# Reading a nanobody interface on TusA, side chain by side chain

The starting design is a 119-residue nanobody modelled against TusA, a putative bacterial sulfurtransferase. It sits on a helix of the target, using all three CDR loops and a little of its framework.

Target sequence: MTVRPDAELDLRGVSCPFNFVKTKLKLDTMEEGEVLAILLDDGEPIRNVPQSLRNEGHTIVSQEQTEQMHRVVIRKGGDD

Starting nanobody: QWQLVESGGGLVQAGGSLRLSCTASGFPIPRVFIGWYRQTAGNEREWVAFIFIDGTTLYADSVKGRFTISRDNAKNTVYLQMNSLKPEDTAVYYCAAIYLINDQLSAYWGQGTPVTVSS

The predicted pose of the binder on its target:
């Protein structure tokens, strides 16, 4: 399912934890229910960032892989 | 001016536990992540765990399920509870604050606290 995002962040080349920090800072500027798309490298970023976002109450709407890049679409949830 | 003061490091047997503390002062609100890096001899520092002001946490794969980061806002202190320690966890552990200036992320470091896990 492809959702048109309210914001996008390209985090390819950004290592943990900076990729997660940037995602959280962007989500802080958004309203509950808005949609953020992020691009993550394969490996540690895709293993850690989406699960941490789910644990904090956000919804992973979709996650698509193209070669070594992952596009993750997140709907901002309420506080956990 | 910022200060980060670490404590709690030491020598522990494999399988044991330690709790590290990092007390912070002078931080600009609210745009910081506080957490831990570690460094083994001859290697670059690697991230371990971070906690955001809203309580969001992130863990490196190598420590998930064994380490827990937490914060006591009244004491302005971040803790790293390290359980099921392995010799591979031997390192100098650094408290770090990650902050944003002009859309660029930077880190401010503590002096580090050494942890040795004996087999």
């Amino acid at each position: 399912m492809t959702v048109r995002p309210d914001a996008e962040l390209d985090l390819r080349g950004v290592s943990c934890p900076f990729n997660f920090v940037k995602t959280k800072l962007k989500l802080d500027t958004m309203e509950e229910g808005e949609v953020l798309a992020i691009l993550l490298d394969d490996g540690e970023p895709i293993r850690n960032v989406p699960q941490s976002l789910r644990n904090e109450g956000h919804t992973i709407v979709s996650q698509e892989q193209t070669e070594q890049m992952h596009r993750v679409v997140i709907r901002k949830g309420g506080d956990d | 001016q910022w200060q980060l003061v670490e404590s709690g490091g030491g020598l522990v047997q494999a399988g044991g536990s330690l709790r590290l503390s990092c007390t912070a002062s002078g931080f600009p609100i609210p745009r910081v992540f506080i957490g831990w890096y570690r460094q083994t001899a001859g290697n670059e520092r690697e991230w371990v765990a971070f906690i955001f002001i809203d309580g969001t946490t992130l863990y490196a794969d190598s420590v998930k399920g064994r380490f827990t980061i937490s914060r006591d806002n009244a004491k302005n202190t971040v803790y790293l509870q390290m359980n099921s320690l392995k010799p591979e966890d031997t390192a100098v552990y650094y408290c770090a604050a990650i902050y944003l200036i002009n859309d660029q992320l930077s880190a401010y470091w503590g002096q580090g606290t050494p942890v040795t896990v004996s087999s």

Residues are numbered sequentially along each chain, not by an antibody scheme. The binder's framework Trp47 and CDR2 residues Phe50 and Leu58 gather around target Pro17. Also in CDR2, Phe52 lies against target Lys24, with which Asp54 forms a salt bridge. Phe33 of CDR1 rests on target Val21. From CDR3, Ile98 meets target Phe18, Leu100 meets target Leu25, and Leu105 spans the target's Phe18, Val21 and Lys22.

Every structure and every effect on binding here is a computer prediction, not a measurement. Each variant is built on, and compared with, the best design so far, called the template.

## CDR2 around the target's Pro17

The F50W replacement is predicted to destabilize the complex. Binder Phe50 rests against target Pro17, a common pairing of an aromatic face with a proline ring. With tryptophan the model finds no reliable placement for the nanobody, perhaps because the larger ring lacks room.

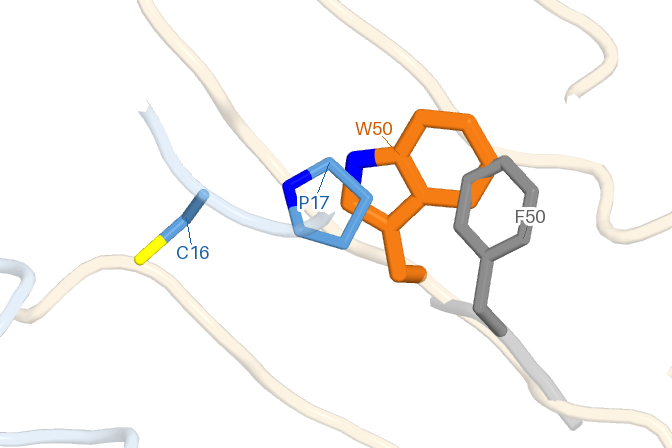
F50W beside target Cys16 and Pro17, with the old side chain in gray, the new one in orange and target residues in blue. Throughout, dashed lines are the polar contacts of just the one model drawn; the description keeps to bonds found in a majority of the models.

F50N, at the same position, scores about level with the template, which is kept. The asparagine still lies against target Pro17, and a backbone hydrogen bond appears between binder Asp61 and target Glu44. An aromatic ring seems dispensable here, at least in this pose.

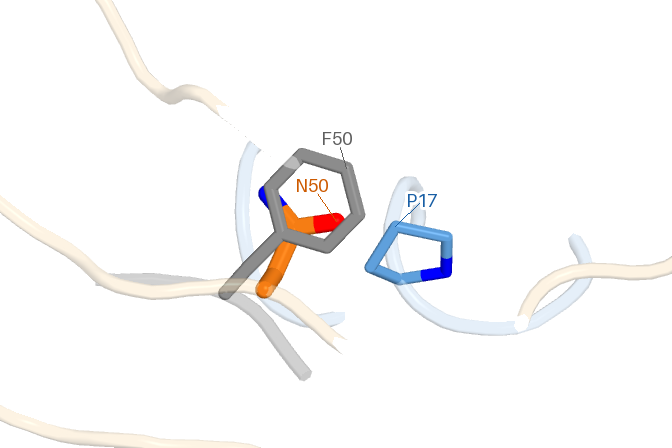
F50N beside target Pro17.

L58I+L105S is expected to hurt. In the template, Leu58 covers target Pro17 and Leu105 covers target Phe18, Val21 and Lys22, while the variant has no dependable pose. Serine is a small, polar stand-in for such a well-connected leucine, but either replacement could be responsible.

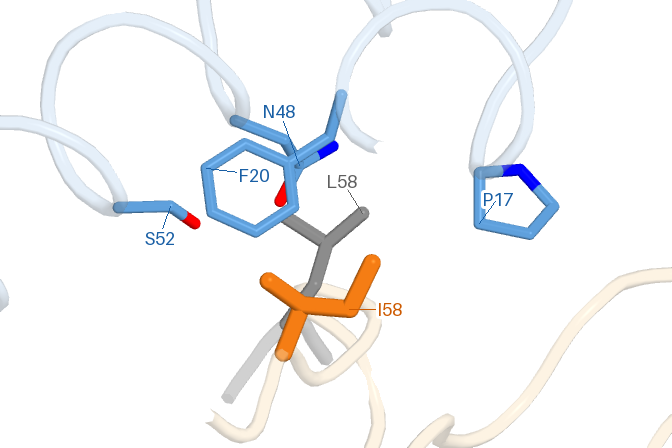
L58I with target Pro17, Phe20, Asn48 and Ser52.

## CDR2 near the target's Lys24 and Glu56

T56V+I98V makes little predicted difference and is set aside. Binder Thr56 only grazes target Glu56, and the similarly sized valine does little more, brushing target Lys24 as well. In CDR3, Val98 gives up Ile98's contact with target Phe18 for a faint one with target Leu25.

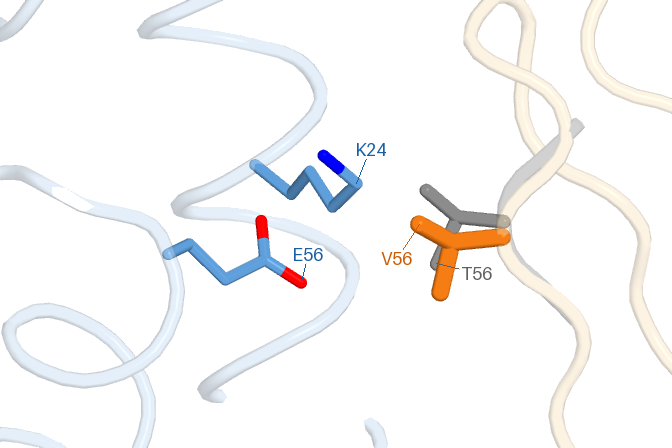
T56V near target Lys24 and Glu56, with the old binder laid onto the new pose.

With F52E+T57R the result is again roughly a tie, and the template stays. Glu52 lies along target Lys24 as the phenylalanine did and adds a salt bridge to it, but also brings a negative charge close to target Glu56. Arg57 just reaches target Ser52, where threonine had no steady partner. Binder Phe50 gains contact with target Phe20, and binder Thr56 and Asp61 gain hydrogen bonds to target Glu56 and Glu44, respectively. Repulsion may offset these additions.

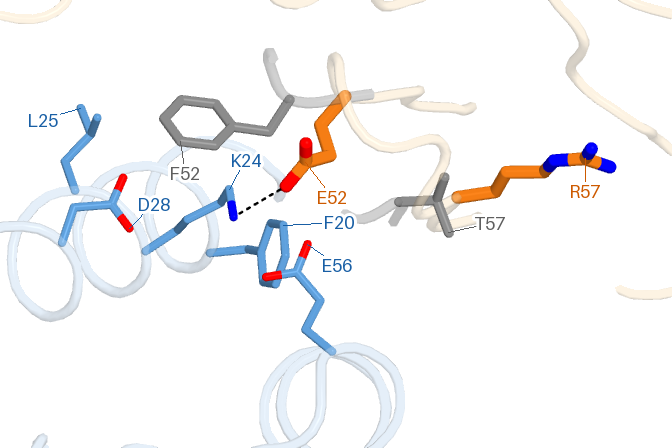
F52E+T57R with target Phe20, Lys24, Leu25, Asp28 and Glu56.

T56L is predicted to stabilize the complex and becomes the template. Where threonine skimmed target Glu56, leucine settles against target Phe20 and Lys24. Both offer nonpolar surface, since lysine carries its charge at the end of a hydrocarbon stem. Valine hardly made contact from this position, so leucine's extra reach probably matters.

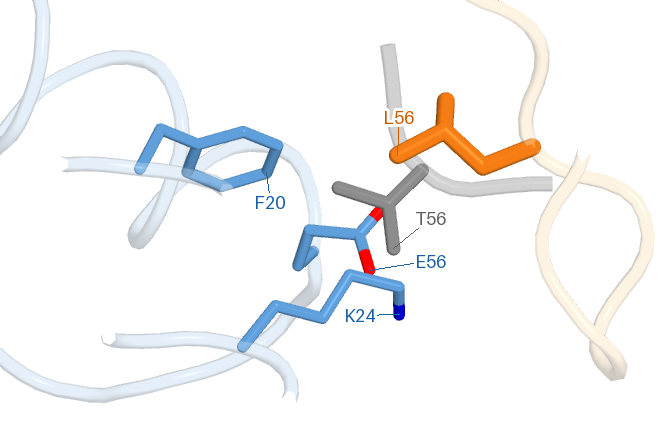
T56L with target Phe20, Lys24 and Glu56.

## CDR3 along the target helix

L100R+D103W scores far below the new template. Before the change, binder Leu100 nestles among target Lys22, Leu25 and Lys26. Binder Asp103 touches target Leu9, makes a backbone hydrogen bond with target Lys22 and forms a salt bridge with target Lys26. The variant cannot be placed with confidence. Adding a positive charge and removing a negative one beside two lysines is a plausible cause, though the two effects cannot be separated.

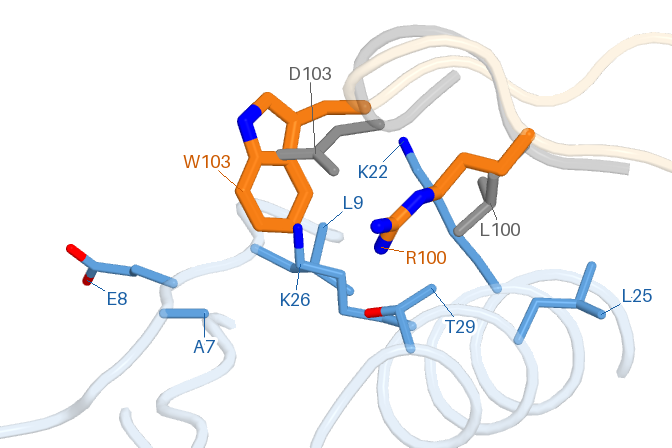
L100R+D103W laid onto the earlier pose, with target Ala7, Glu8, Leu9, Lys22, Leu25, Lys26 and Thr29.

The pair F52Y+L105W is expected to hurt badly. The template's Phe52 sits on target Val21 and Lys24, and its Leu105 on target Phe18 and Lys22. No convincing pose remains once both grow. Tryptophan may crowd the helix, or tyrosine's hydroxyl may end up buried without a partner.

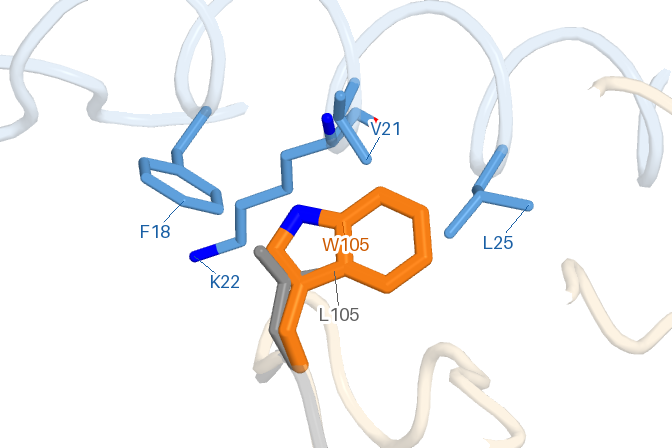
L105W laid onto the earlier pose, with target Phe18, Val21, Lys22 and Leu25.

## Around the target's Phe20 and Asp28

F52R+L56F scores on a par with the template and is not carried forward. Arg52 keeps Phe52's contact with target Lys24 but not with target Val21. It forms a salt bridge with target Asp28, possibly offset by the lysine's nearby positive charge. Phe56 holds on to target Phe20 while trading target Lys24 for Glu56. Binder Phe33 and Leu58 also pick up target Lys24 and Pro17, respectively.

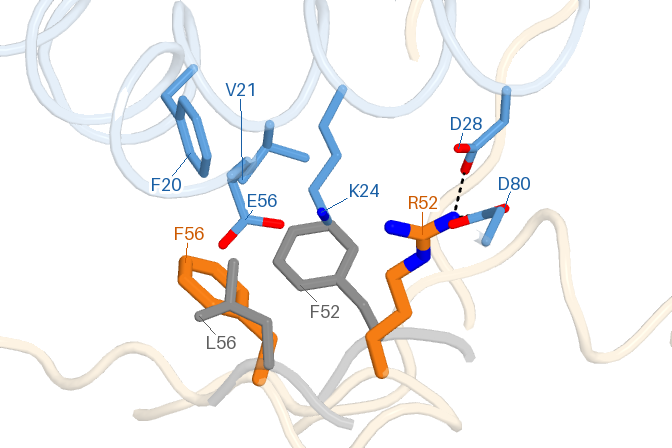
F52R+L56F with target Phe20, Val21, Lys24, Asp28, Glu56 and Asp80.

Combining R31I+L58I is predicted to destabilize the complex. Binder position 31 loses a glancing contact with target Asp28. Leu58 had rested on target Phe20, whereas isoleucine, which branches closer to the backbone, only brushes target Pro17 and Ser52. The whole pose shifts: binder Trp47 gains target Cys16 and Glu44, and Ile98 gains target Phe18, but Phe50 leaves target Phe18 and Val21, and Leu100 leaves target Lys26. The losses apparently outweigh the gains.

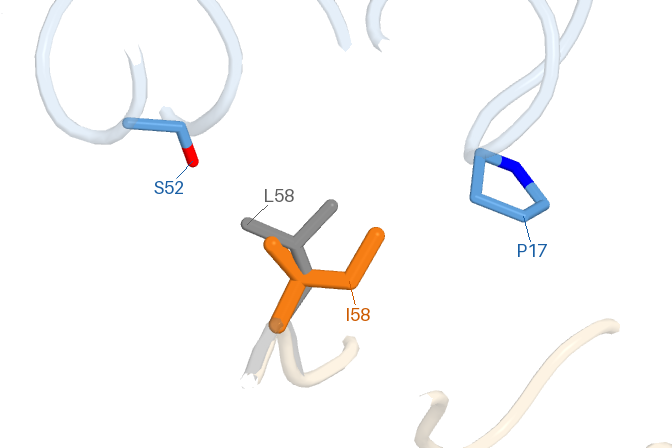
L58I near target Pro17 and Ser52, with the old binder laid onto the new pose.

## The edges of CDR1 and CDR3

P30R+Y99F scores far above the template and takes its place, with T56L retained. The contacts do not explain why. Neither proline nor arginine at binder position 30 steadily touches the target, and Phe99 loses the tyrosine's faint contact with target Leu25. Binder Leu105 even comes away from target Phe18. An effect on loop shape is conceivable, but neither replacement can take the credit alone.

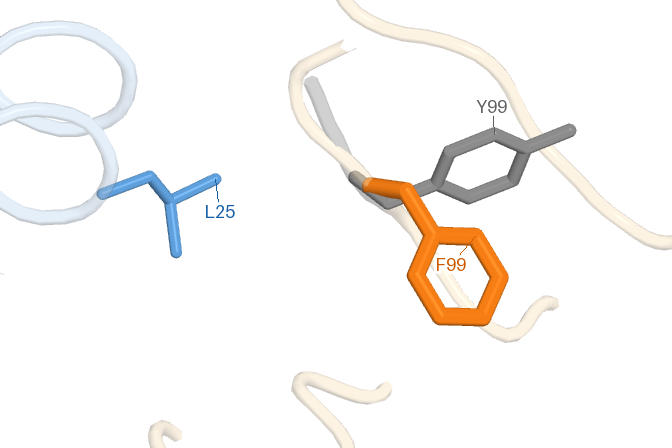
Y99F near target Leu25.

## The CDR2 face and its CDR3 neighbours

F52E+D54W is predicted to destabilize the complex severely. In this template, Phe52 covers target Phe20, Val21 and Lys24, and Asp54 pairs with that lysine despite the like charge of target Glu56 nearby. The variant yields no trustworthy pose. Glu52 was tolerated earlier, which casts suspicion on swapping a salt bridge for a bulky tryptophan, although both the template and the accompanying replacement differed then.

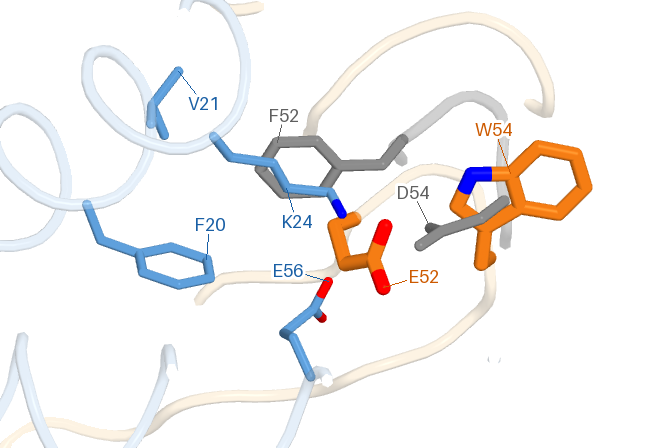
F52E+D54W with target Phe20, Val21, Lys24 and Glu56.

On its own, L58V is expected to hurt a great deal. The binder's leucine reaches target Phe20, while the shorter valine makes no steady contact. Binder Phe50 also loses target Val21, and Leu56 loses target Lys24, though Leu105 regains target Phe18. Together with the two isoleucine variants, this suggests that leucine's shape helps seat the surrounding loop.

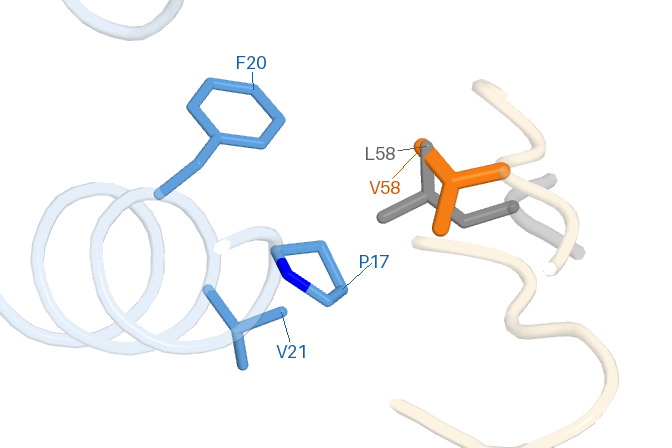
L58V with target Pro17, Phe20 and Val21.

I53T+I98G is expected to help, and both replacements join the template. Neither isoleucine had a steady target contact just before the change. Thr53 now grazes target Asp28, Gly98 has no lasting partner, and binder Leu105 exchanges target Lys22 for Phe18. Shedding unused nonpolar bulk might let the loops settle, but these small contact changes offer no clear explanation.

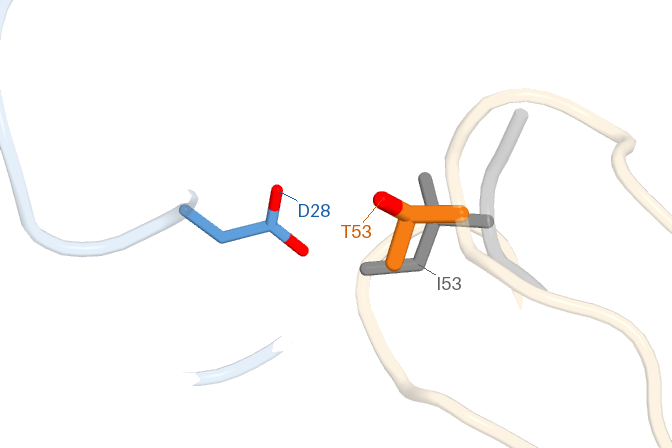
I53T near target Asp28.

F50R scores far below this template. Binder Phe50 now lies on target Phe18 and Val21, and with arginine the model cannot settle on a pose. A long, charged side chain probably suits this nonpolar patch poorly. Since asparagine was tolerated on the starting design and tryptophan was not, size may matter more than polarity alone.

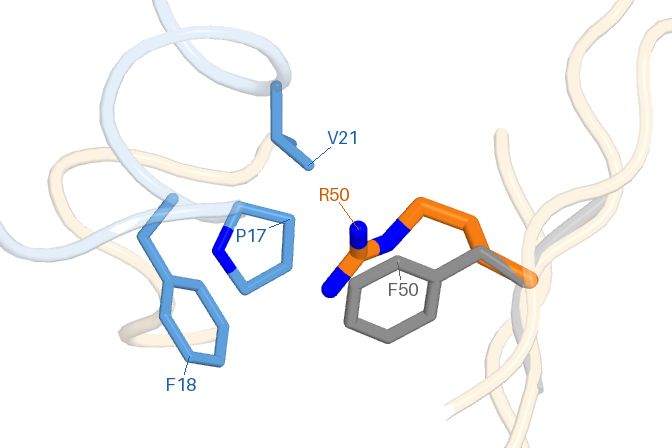
F50R laid onto the earlier pose, with target Pro17, Phe18 and Val21.

F52Y+Q104M is predicted to destabilize the complex strongly. Binder Phe52 fits against target Phe20, Val21 and Lys24, whereas Gln104 merely skims target Lys22. The variant has no reliable pose. Tyr52 is shared by two variants that fare this way, making its hydroxyl the likelier cause, though it is never tested alone.

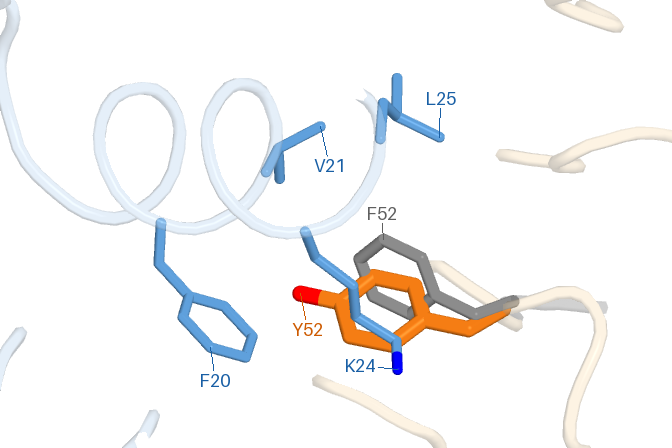
F52Y laid onto the earlier pose, with target Phe20, Val21, Lys24 and Leu25.

## The whole interface

The best design overall carries P30R+I53T+T56L+I98G+Y99F. It scores far above the start, and its interface is predicted with confidence.

Final nanobody: QWQLVESGGGLVQAGGSLRLSCTASGFPIRRVFIGWYRQTAGNEREWVAFIFTDGLTLYADSVKGRFTISRDNAKNTVYLQMNSLKPEDTAVYYCAAGFLINDQLSAYWGQGTPVTVSS

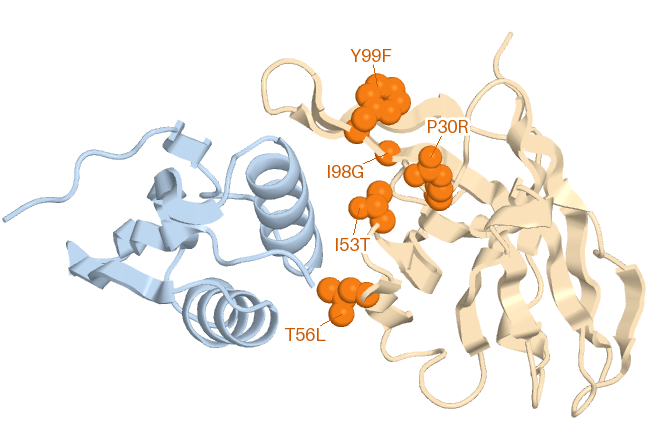
The final complex, with the target in pale blue, the binder in pale orange and side chains that differ from the start as orange spheres.

The predictions favor a binder that covers the nonpolar surface of TusA's helix at Pro17, Phe18, Phe20, Val21 and Leu25. The binder's aromatic Phe33, Trp47, Phe50 and Phe52 share that job with leucines at 56, 58, 100 and 105. The clearest preferences are for leucine at 56 and 58, both reaching target Phe20.

Around that patch, the favored design sets acidic side chains against lysines: binder Asp54 with target Lys24, and binder Asp103 with target Lys26. The binder pairs Arg30 with Phe99 and Thr53 with Gly98 are also favored, despite making little direct contact.

On the binder, the predictions argue against tryptophan or arginine at 50 and valine at 58. With less certainty, because the replacements come in pairs, they also disfavor tyrosine at 52, isoleucine at 58, arginine at 100, serine or tryptophan at 105, and tryptophan in place of either salt-bridging aspartate.